A nanobody against an Amycolatopsis carrier domain

The site on this carrier domain-containing protein from Amycolatopsis posed a problem of mixed chemistry. Its helices present the hydrophobic side chains of Phe36, Leu39, Leu42 and Leu59 among small polar serines and charged residues such as Asp28, Lys40 and the loop residue Arg62. A binder has to cover the greasy parts without stranding the polar groups away from water.

Target sequence: MSIDEFLEIVARECGLYLTQDDLRTDFDQLPRWDSFHLLKLLSAFEAATGRPLSATRFLESRSLADLHAQVGTTE

Starting nanobody (VHH): QVQLQESGGGLVQPGGSLRLSCAASGDVFSIEIMGWYRQSPGKQRELVATINREGDTVHVYSVKGRFTISRENAKNAWYLQMNSLKPEDTGVYYCHAVLPGRRQSWGQGTQVTVSS

Folding the sequences together gives this model.
């Protein structure tokens, strides 16, 4: 999944218009971020990829880059 | 610390209905998000529906219009109403809580079987 496609889904599901500069920012430093966004994104990324994703790994993630790696992983 | 206990699973015919219940105990006021997950044989556990403190919900596409997550604040209980059940809905259903610091708690699971 491309970075642009990934960020489009984040904007659509969470109402947060983030940039590539925000990818490595710790979630605790992102304004208006909360854990419910992770579960919204989990559902959206499963639908977009057709592949099951781990809720536990999503909730343990610390940044958008961590999420992108999980949705882009071939294994 | 939060403990979760599911109930309401069972055997039902296709097109039937079940209501799953999740009772929470312990530090229940700290729960930020409750959810229902399911696991079919040989598959990973997958999200079904989730609800936050404000009452906002997410339902995955495969269950939209058929399943509804809800909360009864007075009883510290969460429910999954499952209508129009299909054989594909068969699996073990788990209640899931997210606590501050993204800590997670899981129930033991309840079996739902949809078969003629």
């Amino acid at each position: 999944m491309s970075i642009d496609e990934f960020l489009e889904i984040v904007a659509r599901e969470c109402g947060l218009y983030l940039t590539q500069d925000d990818l490595r920012t710790d979630f605790d430093q992102l304004p208006r971020w909360d854990s419910f966004h992770l579960l919204k994104l989990l559902s959206a990324f499963e639908a977009a990829t057709g592949r099951p994703l781990s809720a536990t790994r999503f909730l343990e993630s610390r940044s958008l880059a961590d999420l992108h790696a999980q949705v882009g992983t071939t294994e | 610390q939060v403990q979760l206990q599911e109930s309401g699973g069972g055997l039902v015919q296709p097109g039937g209905s079940l209501r799953l219940s999740c009772a929470a105990s312990g530090d229940v006021f700290s729960i930020e998000i409750m959810g229902w997950y399911r696991q079919s044989p040989g598959k990973q556990r997958e999200l079904v529906a989730t609800i936050n403190r404000e009452g906002d919900t997410v339902h995955v596409y495969s269950v939209k219009g058929r399943f509804t997550i809800s909360r009864e604040n007075a009883k510290n209980a969460w429910y999954l109403q499952m209508n129009s059940l299909k054989p594909e809905d068969t699996g073990v259903y788990y209640c899931h809580a997210v606590l501050p610091g993204r800590r997670q708690s899981w129930g033991q699971g309840t079996q739902v079987t949809v078969s003629s």

Both chains are numbered sequentially, not by an antibody scheme. The structures and effects on binding described here are a prediction model's presumably reasonable guesses, and none was measured.

Round 1. The first edit was Val98 to Ile, in the binder's CDR3, where the valine lay against target Leu59. It was predicted to boost binding greatly and was carried forward. Ile98 packed on target Ser35 instead, and the framework engaged further: binder Tyr37 reached Leu59, Gln44 met Ser54, and Arg45 formed a backbone-to-backbone hydrogen bond with Ala55. Binder Ile33 let go of Leu39, and Gln104 stopped packing on Leu59. The extra carbon probably helped by reseating the binder.

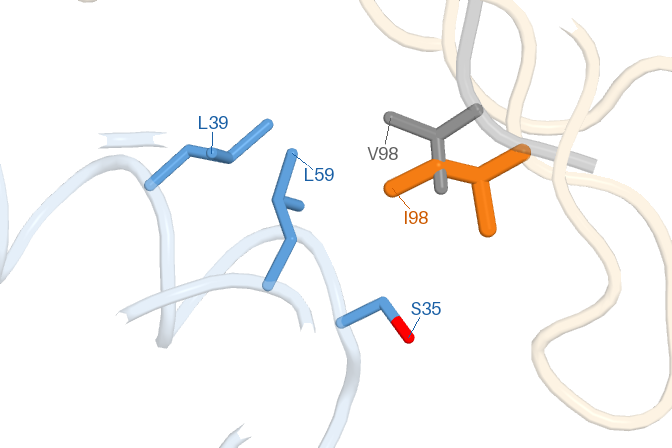
Val98 to Ile with target Ser35, Leu39 and Leu59, showing the old side chain in gray, the new one in orange and target residues in blue. Throughout, dashed lines are the polar contacts of just the one model drawn; the text follows the consensus of the predictions, so the two can differ.

Round 2. Binder Met34, in CDR1, had no steady contact with the target and was changed to Ile. The variant was predicted to bind better and became the best design so far. Ile34 made no lasting contact either, so the interface did not explain the gain. A less flexible side chain may have steadied the neighboring Ile33.

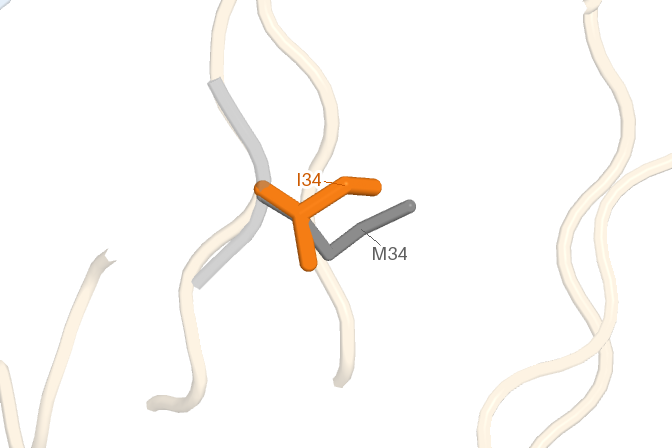
Met34 to Ile, with no target residue near enough to draw.

Round 3. Arg102 to Leu replaced a CDR3 residue that formed a salt bridge with target Asp28 while lying near the like charge of target Arg62. The edit likely disfavored complex formation and was dropped. Leu102 only grazed Ser35. Losing the salt bridge apparently cost more than any relief from repulsion returned.

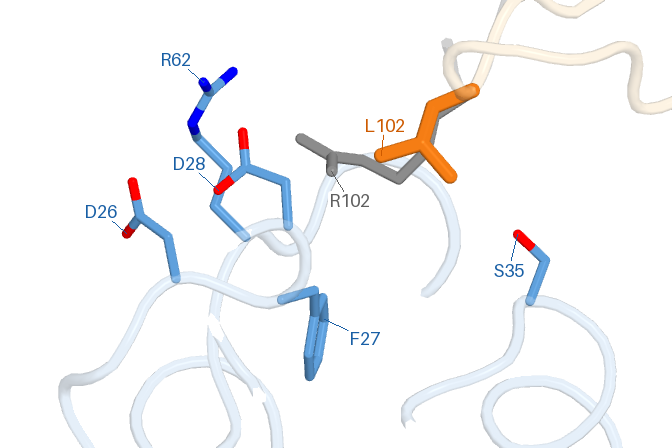
Arg102 to Leu, with target Asp26, Phe27, Asp28, Ser35 and Arg62.

Round 4. Binder Asn52, in CDR2, rested on target Phe36. Swapping in Val gave a much weaker predicted binder, which was set aside. Val52 still touched the ring, but binder Thr50 lost Phe36 and Val58 lost Lys40, while Ile33 regained Leu39. Valine branches at the beta carbon and lacks asparagine's hydrogen-bonding amide, and either difference could have distorted the loop.

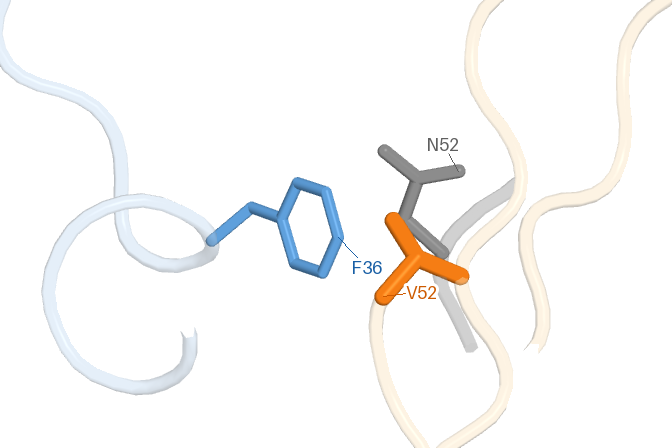
Asn52 to Val, beside target Phe36.

Round 5. Asn52 to Ile put a larger hydrophobic residue at the same contact with target Phe36. In this binder, the edit sharply reduced predicted binding and was not kept. The complex could not be placed with confidence, leaving no new contacts to interpret. Together with round 4, this suggested that a branched, greasy side chain is a poor substitute for the amide, even beside an aromatic ring.

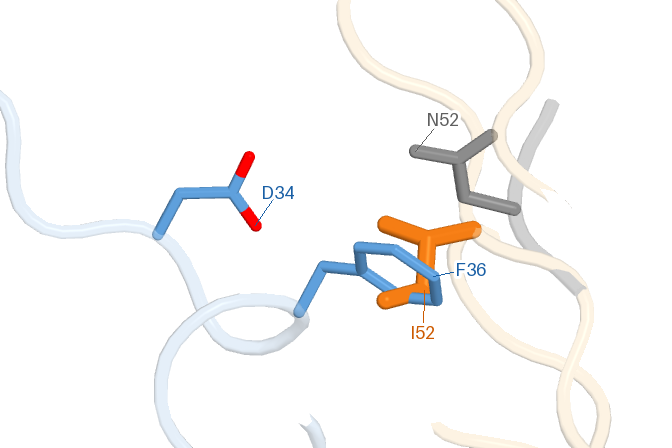
Asn52 to Ile, laid onto the earlier design's pose, with target Asp34 and Phe36.

Round 6. Val58 to Thr altered a CDR2 residue that packed against target Phe36 and Lys40. The variant was expected to bind far worse and was discarded. Thr58 merely brushed Phe36, Leu39, Lys40 and Ser43, and binder Thr50 came off Phe36. A new hydrogen bond from the backbone of binder His59 to Ser43 did not compensate, nor did Ile33 returning to Leu39. Threonine has nearly valine's shape, so trading a methyl for a hydroxyl probably spoiled a nonpolar contact.

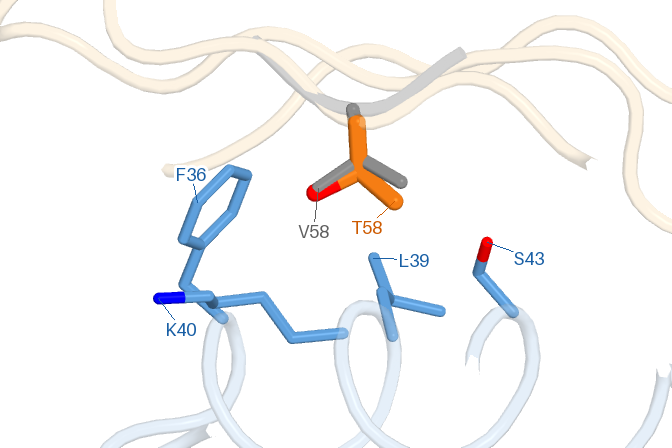
Val58 to Thr, with target Phe36, Leu39, Lys40 and Ser43.

Round 7. Val28 to Ile enlarged a CDR1 residue that had no regular contact with the target. This likely left complex formation about unaffected, and valine was retained. Ile28 also stayed clear of the target, so the added carbon presumably had nothing there to fill or obstruct.

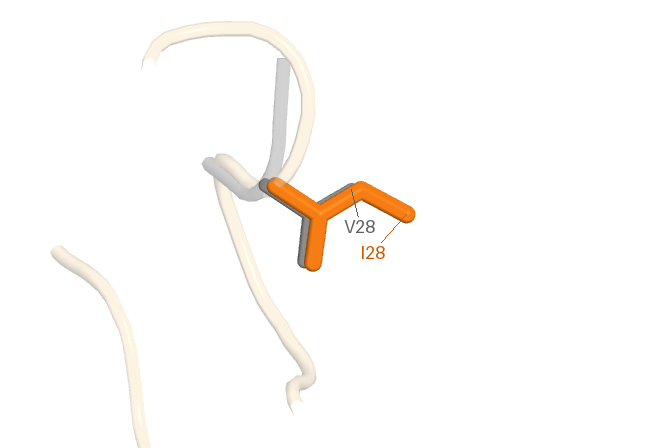
Val28 to Ile, with no target residue within drawing range.

Round 8. Arg102 to His returned to the binder's salt bridge with target Asp28, near Arg62. With histidine, the design ended up a weaker binder in the prediction, so arginine stayed. His102 packed on Asp28 and hydrogen-bonded to it. Histidine is shorter and mostly uncharged at neutral pH, and its hydrogen bond seemed unable to replace a full charge pair.

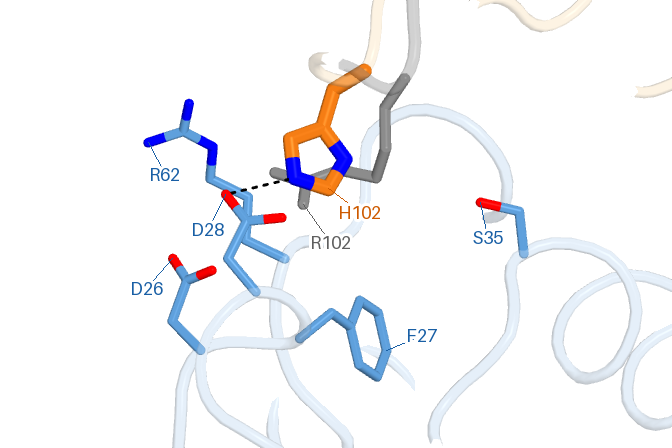
Arg102 to His, with target Asp26, Phe27, Asp28, Ser35 and Arg62.

Round 9. Val58 to Leu lengthened the binder side chain lying on target Phe36 and Lys40. The edit reduced computed binding and was dropped. Leu58 kept Lys40 and reached Ser43, but left Phe36. Since both leucine and threonine loosened the contact with that ring, the position appeared to need valine's compact shape as well as its hydrophobicity.

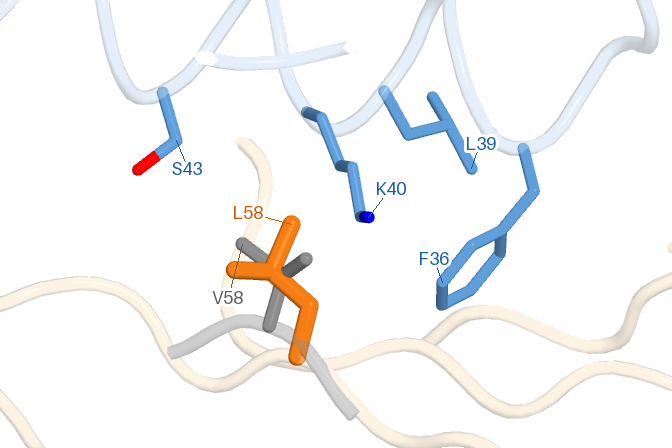
Val58 to Leu, with target Phe36, Leu39, Lys40 and Ser43.

Round 10. Gln104 to Gly removed a CDR3 side chain where, in the best design so far, the glutamine hydrogen-bonded to the backbone of target Leu59. The variant was predicted to bind about as well and was not adopted. Gly104 had no persistent target contact. The hydrogen bond was probably worth little, as often happens when water can supply an equivalent partner.

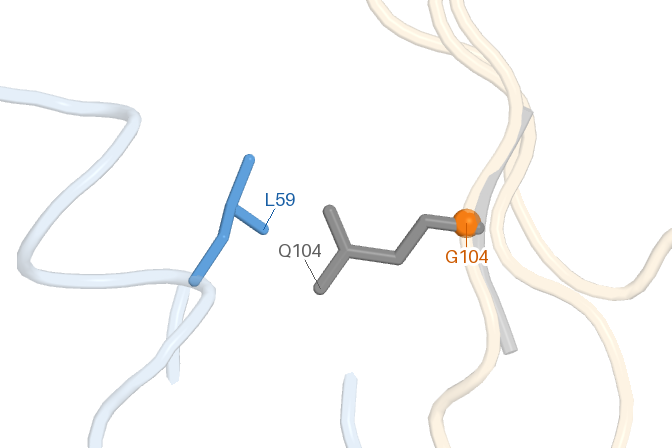
Gln104 to Gly, beside target Leu59.

Round 11. Ile51 to Tyr placed an aromatic residue at a CDR2 position that only skimmed target Phe36. The edit likely worked against complex formation and was not carried forward. Tyr51 found no steady contact, binder Thr50 lost Phe36, and Ile33 picked up Leu39. The bulky ring may have displaced its neighbors in the loop while offering the target nothing.

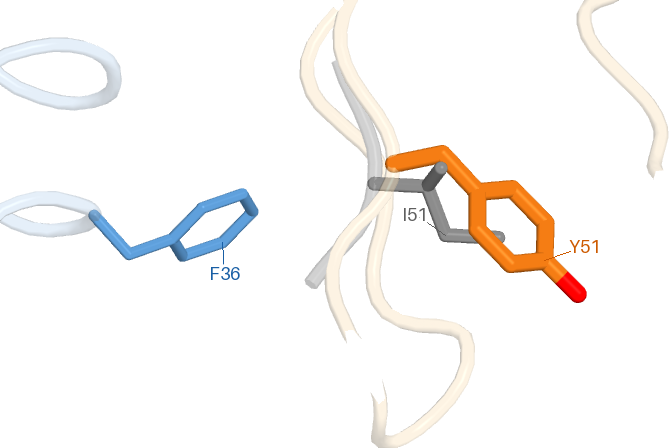
Ile51 to Tyr, near target Phe36.

Round 12. Arg102 to Gly removed the binder side chain that paired with target Asp28 and approached Arg62. The swap produced a weaker modelled binder and was discarded. Gly102 held no steady contact with the target. Leucine, histidine and glycine differ widely, yet all gave up the salt bridge, making that the simplest explanation for their shared decline.

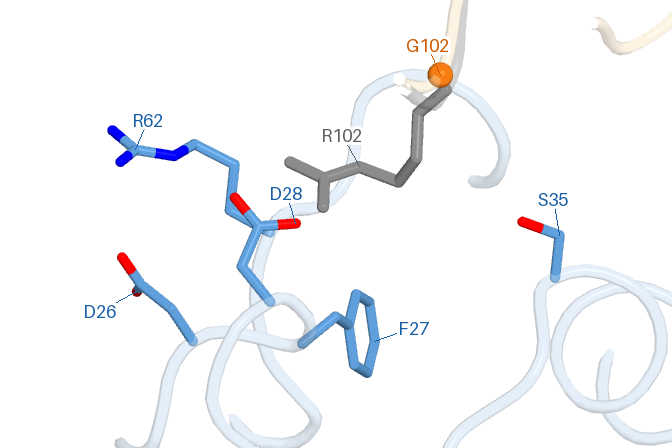
Arg102 to Gly, with target Asp26, Phe27, Asp28, Ser35 and Arg62.

Round 13. Ile33 to Leu exchanged isomers at a CDR1 position that sat against target Ser35 and Phe36. In this binder, the edit cut predicted binding severely, and isoleucine stayed. Leu33 kept both contacts and added Leu39, which binder Leu47 now touched as well. These contacts did not account for the loss, though moving the side chain's branch point may have altered how the binder sat on the helix.

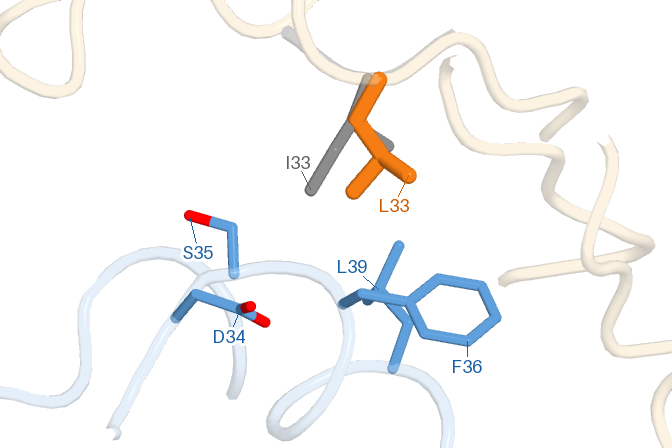
Ile33 to Leu, with target Asp34, Ser35, Phe36 and Leu39.

Round 14. Asp56 to Trp replaced a small, acidic CDR2 residue that packed on target Phe36. The variant was predicted to bind much worse and was set aside. No reliable arrangement of the complex emerged, so the cause remained uncertain. The indole may have been too large for the space, or the loop may have depended on aspartate for its shape.

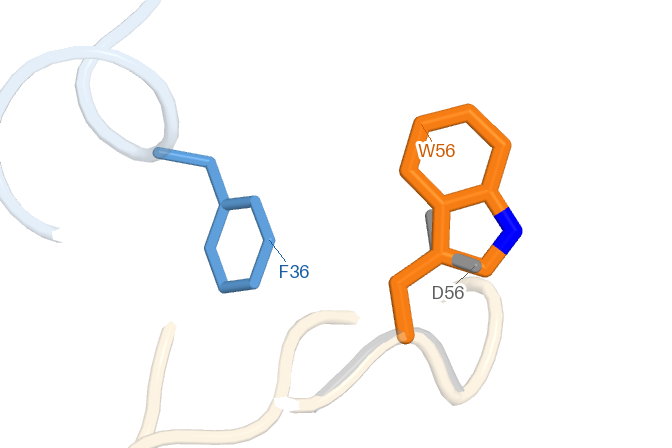
Asp56 to Trp, beside target Phe36.

Round 15. Ile98 to Thr revisited the CDR3 residue that packed on target Ser35. The edit likely disfavored complex formation, so isoleucine was retained. Thr98 made only glancing contact with Ser35, and binder Ile33 again settled on Leu39. Both valine and threonine are shorter than isoleucine, which suggested that nonpolar reach mattered more here than offering the serine a hydroxyl.

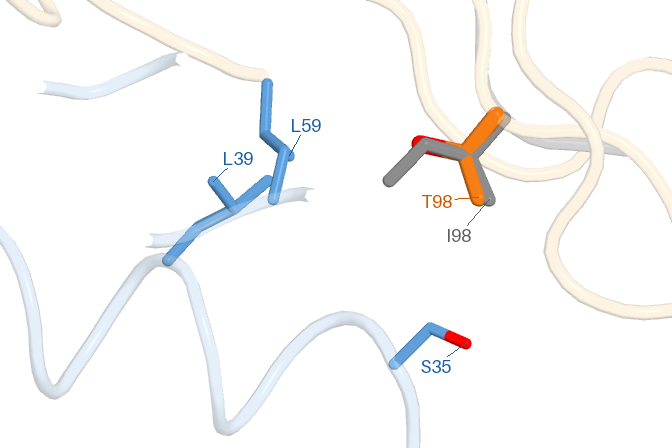
Ile98 to Thr, with target Ser35, Leu39 and Leu59.

Round 16. Gln104 to Val changed the binder residue that hydrogen-bonded to the backbone of target Leu59. Swapping in valine left a far weaker predicted binder, which was dropped. Val104 had no stable contact, and the packing of binder Gln44 on Ser54, the Arg45 backbone bond to Ala55 and the packing of Ile98 on Ser35 all disappeared. Glycine had given up the Leu59 hydrogen bond at no evident cost, so valine's branching more probably disturbed CDR3 and the seating gained in round 1.

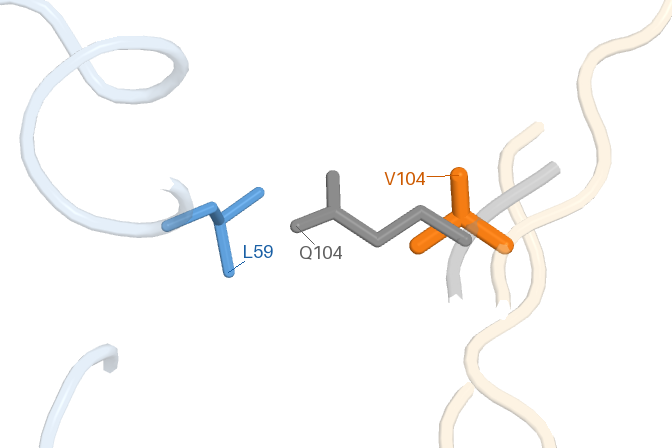
Gln104 to Val, beside target Leu59.

The best design overall came from round 2 and combined Val98 to Ile with Met34 to Ile. It was predicted to bind far better than the starting nanobody, with a confidently modelled interface.

Final sequence: QVQLQESGGGLVQPGGSLRLSCAASGDVFSIEIIGWYRQSPGKQRELVATINREGDTVHVYSVKGRFTISRENAKNAWYLQMNSLKPEDTGVYYCHAILPGRRQSWGQGTQVTVSS

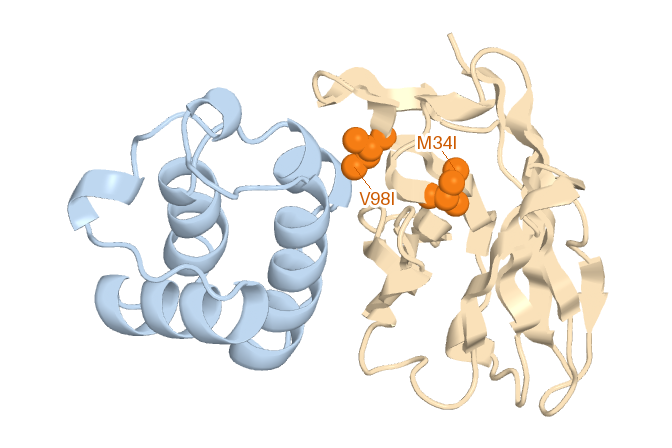
The whole final complex, with the target in pale blue, the binder in pale orange and the side chains that differ from the start as orange spheres.

For this target, the predictions favor a close fit around Phe36, built from the binder's Ile33, Thr50, Asn52, Asp56 and a compact, nonpolar Val58. They favor isoleucine at binder position 98 to reach target Ser35, arginine at 102 to pair with Asp28 despite the nearby Arg62, and isoleucine at 34 behind the interface. The framework also carries part of the modelled interface: binder Tyr37 and Trp106 join CDR3's His96 on target Leu59, Leu47 covers Leu42, and residues 44 to 46 run along Pro52, Ser54 and Ala55. Binder position 104 accepts glutamine or glycine, and 28 accepts valine or isoleucine.

The predictions argue against large aromatics at binder positions 51 and 56, beta-branched hydrophobic residues at 52, valine at 104, threonine at 58 or 98, leucine at 33 or 58, and losing the charge at 102. Extra contact from position 33 to target Leu39 is no sign of progress, since it recurred in variants with weaker predicted binding. What the predictions favor is exact shape around Phe36, with the Asp28 salt bridge and the framework contacts preserved.